The target was phosphoglycerate mutase (2,3-diphosphoglycerate-dependent) from Rhodoblastus sp.

Target sequence: MTQPTGTAFSSTHKPLGLDDFTATRFWWVRHAPVREDGGCIYGQRDLPCDCSETHVFEALARVLPTDAVWVTSNLGRAKQTAAAIFAAGHSDAHLQPLAMAEFAEQHLGDWQGLNRAEFFRNVKPSPAGHWFNAPEERAPNGESFVDLIDRTRLGIDKLTALYAGRDVVVVAHGGTIRAAIGIALGIEPSRMMAFTTDNCSVTRLDVLQNAAESGWRVLMVNHQPWVGAQTETKLA

Starting minibinder sequence: SKPTVVEVTLEIEDGLVIVTFKFDDGSKKIVIVKVEPGDELEVDEDERVIRLNGEVVKTFEDVERRKKNPNNKSIVVKVR

All structures and binding effects described here were predicted by computation, and none was measured in a laboratory.

## Mutant 1: L16->Y and K58->R

With L16->Y and K58->R, the binder was predicted to bind far more weakly than the starting design, which remained the parent sequence. Binder L16, on strand 2, had packed against K158 and L162 of a target helix, while binder K58 had only grazed target A211. The mutant could not be placed reliably on the target, leaving no new contacts to interpret.

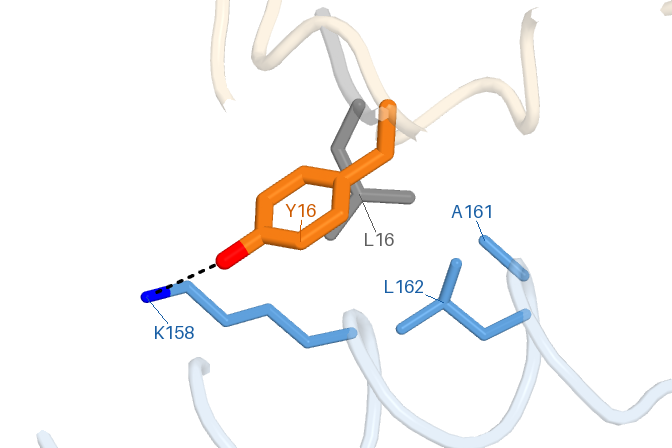
L16->Y is shown with the old side chain in gray, the new one in orange, and target K158, A161 and L162 in blue. Throughout, dashed lines are the polar contacts of just the one model drawn; the text follows the consensus of the predictions, so the two can differ.

## Mutant 2: L16->W

On its own, L16->W underperformed the parent sequence by a wide margin in silico and was dropped. Leucine's packing against target K158 and L162 again gave way to an uncertain binding mode. Tyrosine and tryptophan were probably both too bulky for this spot.

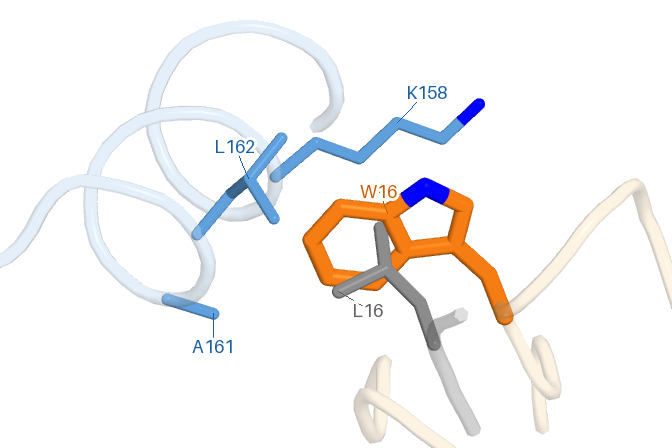
L16->W is shown beside target K158, A161 and L162.

## Mutant 3: I32->T and K58->E

Combining I32->T and K58->E made predicted binding much weaker, and neither edit was kept. Binder I32, on strand 3, had rested on target D157, K158 and A161, but the mutant had no dependable placement. A polar hydroxyl may have suited that packing site poorly, although the charge reversal at binder position 58 could also have contributed.

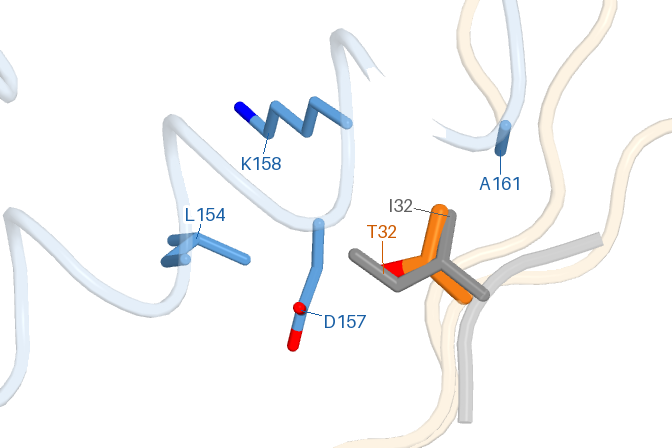
I32->T is shown with target L154, D157, K158 and A161.

## Mutant 4: E13->I

The E13->I mutant was inferior by the score, so the parent sequence stood. Binder E13, on strand 1, had formed a salt bridge with target K158, which uncharged isoleucine could not replace. The modelled complex became uncertain, suggesting that the charge pair helped position this version of the binder.

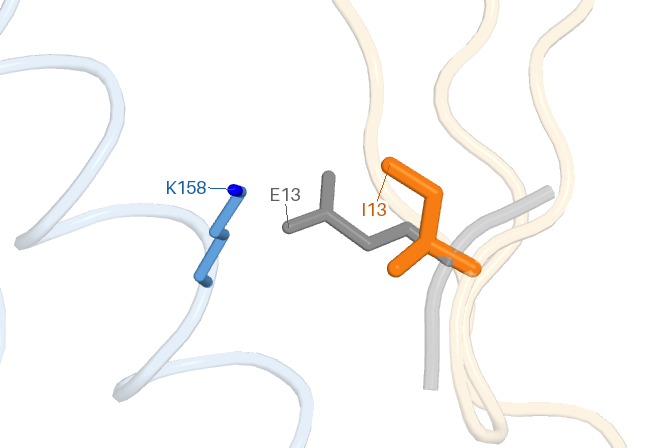
E13->I is shown next to target K158.

## Mutant 5: T59->I

After T59->I, the binder was predicted to bind more tightly and became the parent sequence. On strand 6, threonine had made a backbone-to-backbone hydrogen bond with target A211 and another hydrogen bond to the backbone of target A212. Isoleucine preserved the first and exchanged the second for packing on A212. This pair of loop alanines apparently rewarded a well-fitting nonpolar surface more than the extra polar contact.

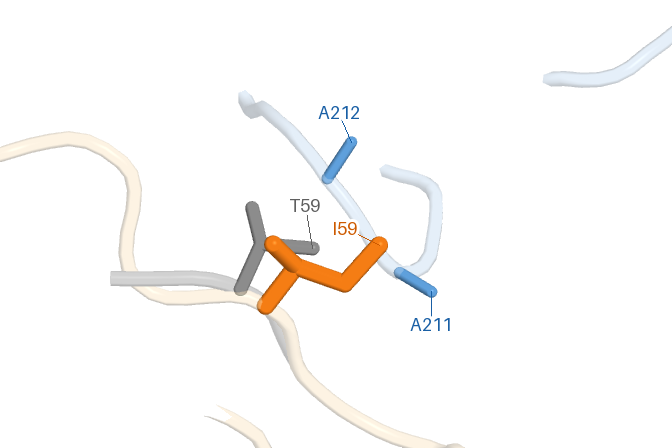
T59->I is shown beside target A211 and A212.

## Mutant 6: I32->V and E61->K

Together, I32->V and E61->K outperformed the parent sequence in silico, and both were carried forward. Valine, one carbon smaller but still nonpolar, maintained the packing on target D157, K158 and A161. Binder loop position 61 had no lasting contact with the target before or after. The contacts did not explain the gain or reveal which edit supplied it.

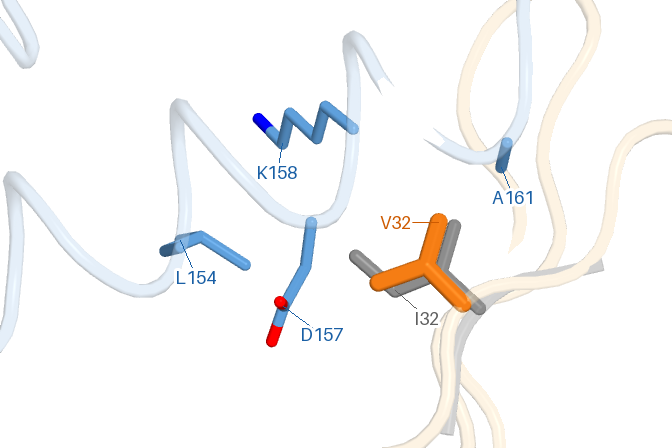
I32->V is shown with target L154, D157, K158 and A161.

## Mutant 7: I59->P

I59->P weakened predicted binding and was discarded. In the parent sequence, binder I59 had packed on target A211 and A212 and shared a backbone hydrogen bond with A211. Proline kept none of this, plausibly because it lacks an amide hydrogen and fits strands poorly.

The binder also shifted. Its I18 and K61 picked up packing on target K158 and A211, respectively, while its V32 lost target A161 and its K34 lost target L162.

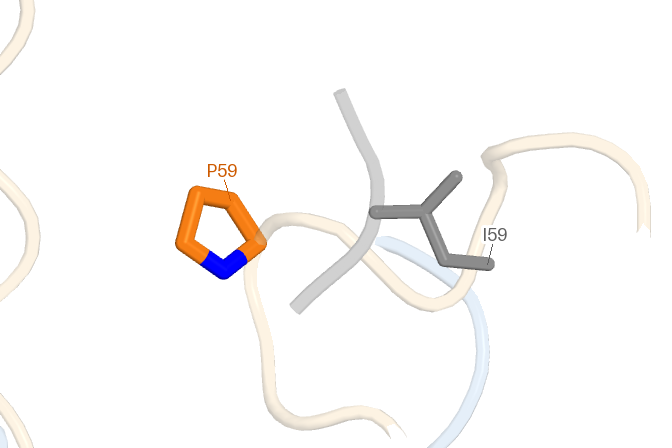
I59->P is shown with the old binder overlaid on the new pose and no target residue near enough to draw.

## Mutant 8: P3->K

P3->K left predicted binding essentially unchanged and was not retained. Neither proline nor lysine engaged the target consistently from this binder loop, so the added charge had no evident partner.

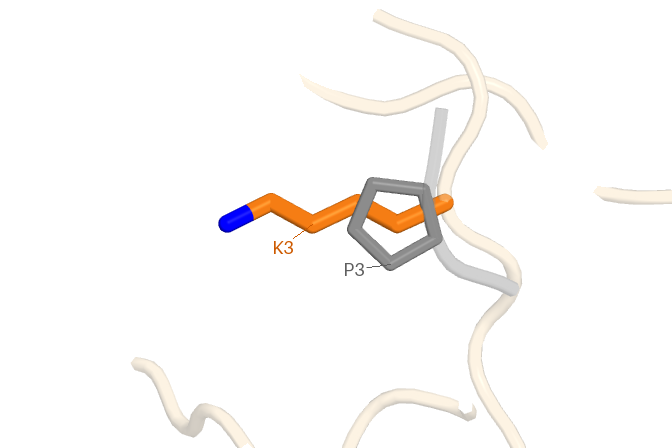
P3->K is shown with no target residue close enough to draw.

## Mutant 9: V79->I

The V79->I mutant was about level with the parent sequence by the score and did not replace it. This strand 7 position made no persistent target contact with either side chain, so the extra carbon seemed to add nothing to the interface.

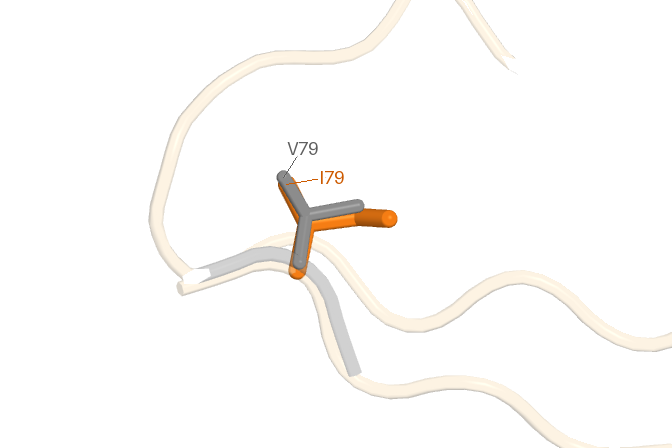
V79->I is shown with no target residue within drawing range.

## Mutant 10: K58->R and N72->L

Pairing K58->R with N72->L made little difference in silico, and the parent sequence stayed. Arginine preserved the positive charge on strand 6 and, like lysine, only brushed target A211. Binder loop position 72 had no stable target contact in either form.

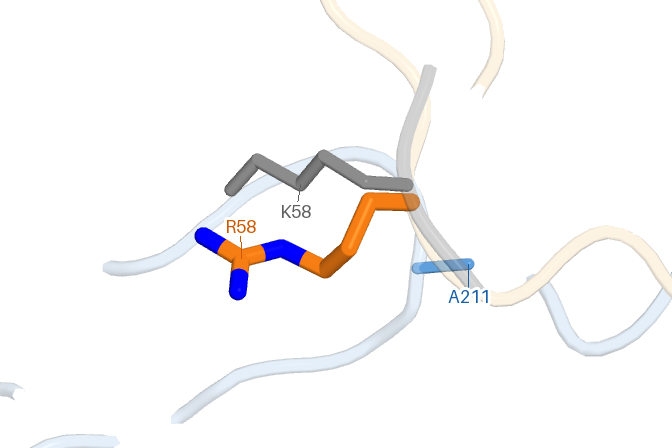
K58->R is shown near target A211.

## Mutant 11: K58->R and K68->D

With K58->R and K68->D, predicted binding was again about the same, and neither edit was adopted. The arginine skimmed target Q209 as well as A211, but both contacts were marginal. The charge reversal at binder position 68 fell on a loop residue that did not steadily engage the target.

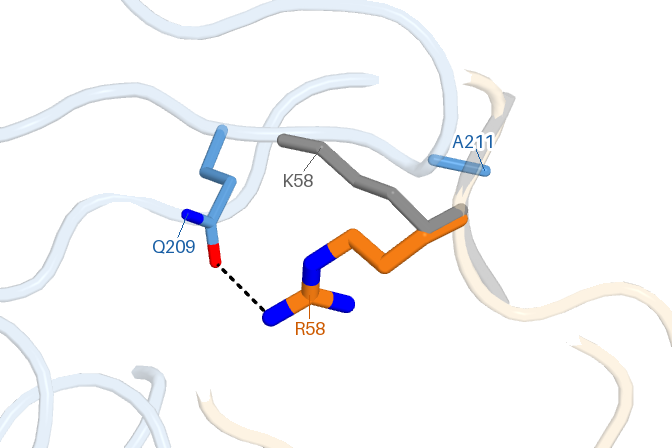
K58->R is shown near target Q209 and A211.

## Mutant 12: V32->W and K58->Y

The mutant carrying V32->W and K58->Y underperformed in silico and was set aside. Tryptophan still packed on target D157 and K158 but lacked valine's contact with A161. Tyrosine, like the lysine before it, made only glancing contact with target A211. The large indole may have fitted the helix poorly, though its effect was not isolated.

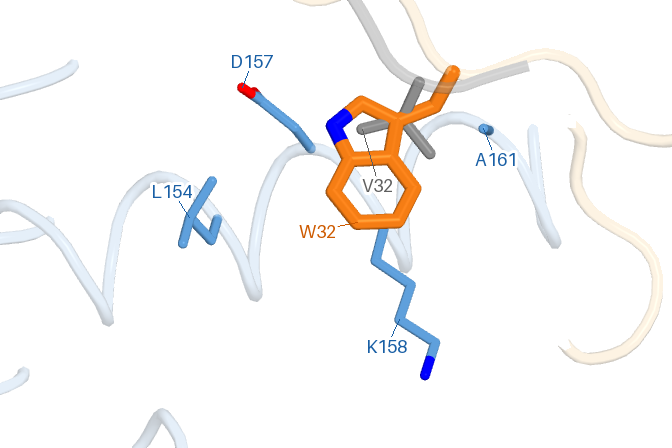
V32->W is shown with target L154, D157, K158 and A161.

## Mutant 13: V33->A and K34->R

V33->A and K34->R, neighbors on strand 3, gave a mutant far inferior by the score, leaving the parent sequence in place. Binder position 33 remained at the fringe of target A161. At position 34, lysine's packing on target L162 was replaced by a hydrogen bond from arginine to that residue's backbone. Binder V32 also lost its packing on target K158 and A161. The new bond probably could not make up for the looser fit along the helix, which either edit might have caused.

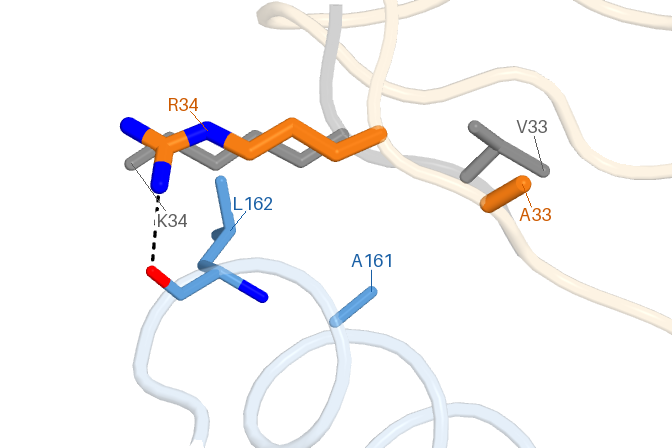
K34->R and V33->A are shown with target A161 and L162.

## Mutant 14: K58->H and I59->L

With K58->H and I59->L, the binder was predicted to bind more weakly, and both edits were dropped. Histidine touched target A211 as lightly as lysine had. Leucine retained the backbone hydrogen bond to A211 and the packing on A212, but lost isoleucine's packing on A211. Side-chain shape therefore seemed to matter at this target loop, although a cost from histidine could not be excluded.

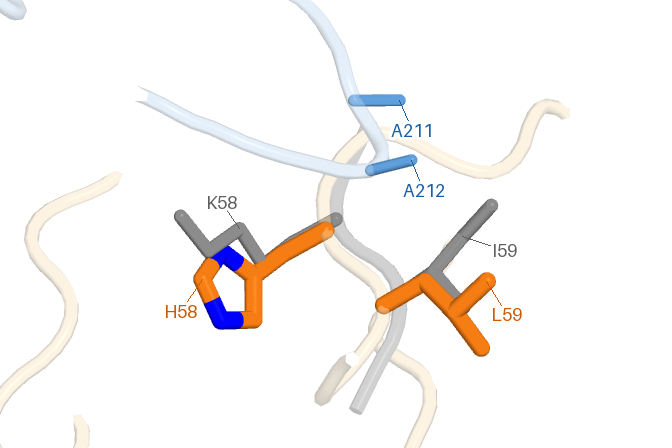
I59->L and K58->H are shown beside target A211 and A212.

## Mutant 15: F23->L and V32->F

F23->L together with V32->F strengthened predicted binding, and this mutant became the parent sequence. Binder F32 kept the packing on target D157 and K158 and reached L154 in place of A161, giving its ring a larger hydrophobic partner. That may have outweighed the accompanying loss of the salt bridge between binder E13 and target K158. Binder position 23, on strand 2, had no sustained target contact, but its edit could have acted through the fold.

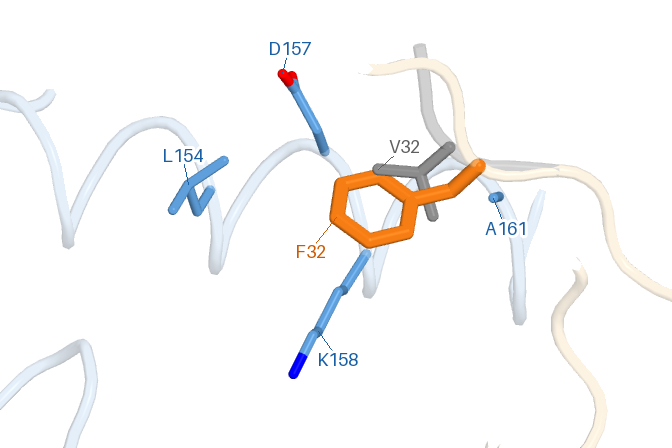
V32->F is shown with target L154, D157, K158 and A161.

## Mutant 16: D14->Q and K34->L

The combination of D14->Q and K34->L was inferior by the score and was not carried forward. In the current parent sequence, binder K34 both packed on target L162 and hydrogen-bonded to its backbone. Leucine preserved only the packing, and a new contact between binder I30 and target L154 evidently did not compensate. Since binder loop position 14 merely grazed L162 before and after, the missing hydrogen bond was the likelier cause.

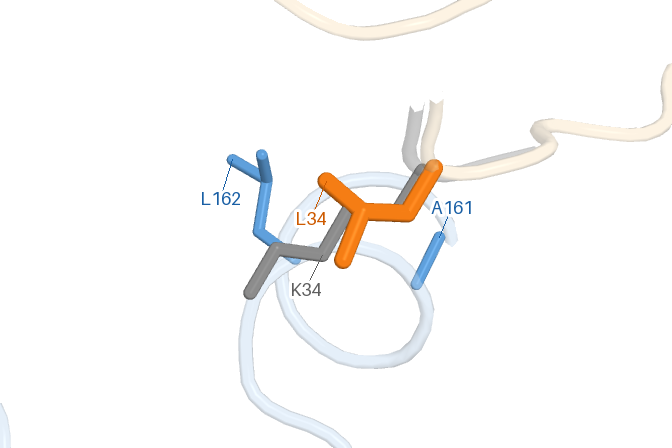
K34->L is shown beside target A161 and L162.

## Mutant 17: F32->W and K58->L

After F32->W and K58->L, predicted binding was far weaker, and the parent sequence was retained. Tryptophan packed on target D157 and K158 but lost phenylalanine's contact with L154, while binder position 58 stayed peripheral to target A211. As in mutant 12, tryptophan gave up a nonpolar partner, suggesting a poor fit. Both mutants also removed the positive charge at position 58, however.

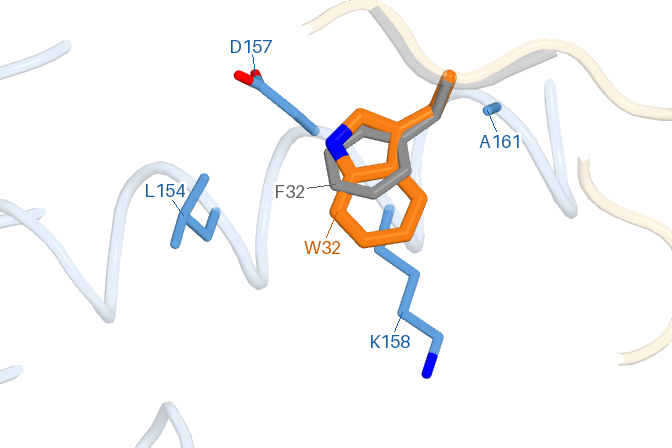
F32->W is shown with target L154, D157, K158 and A161.

## The final design and the target's preferences

Mutant 15 was the best design overall, with a confidently modelled interface and far stronger predicted binding than the starting design. It carried F23->L, I32->F (by way of valine), T59->I and E61->K.

Final sequence: SKPTVVEVTLEIEDGLVIVTFKLDDGSKKIVFVKVEPGDELEVDEDERVIRLNGEVVKIFKDVERRKKNPNNKSIVVKVR

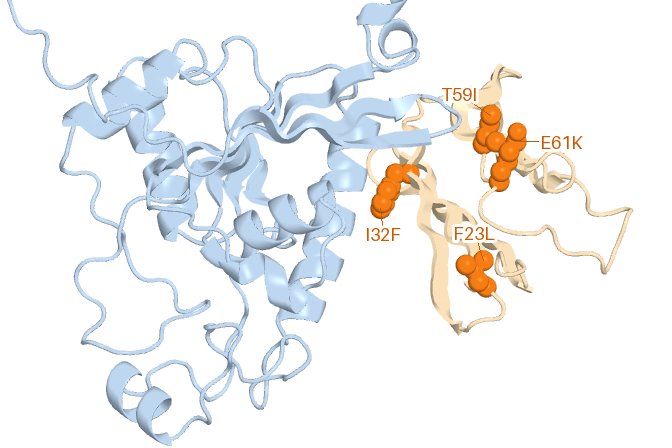
The whole final complex is shown with the target in pale blue, the binder in pale orange, and side chains that differ from the start as orange spheres.

The predictions favored a binder that held the target's helical patch of L154, D157, K158 and L162 through positions 16, 32 and 34, and the target's A211 and A212 loop through position 59. On the helix, they favored leucine at 16 and a nonpolar side chain at 32, where the best design had a phenylalanine reaching L154. At 34 they favored lysine, which offered L162 both packing and a hydrogen bond. At the loop, they favored isoleucine at 59, covering both alanines while preserving the backbone hydrogen bond.

Binder E13 appeared useful early, although the final design did without its salt bridge. Edits at binder positions 3, 68, 72 and 79 made little difference, as did arginine at 58 in mutants 10 and 11.

The clearest things to avoid in the binder were large aromatics at 16 and proline at 59. Threonine or tryptophan at 32, alanine at 33, arginine or leucine at 34, leucine at 59 and loss of the positive charge at 58 were also disfavored, but only in paired edits that left their individual costs uncertain.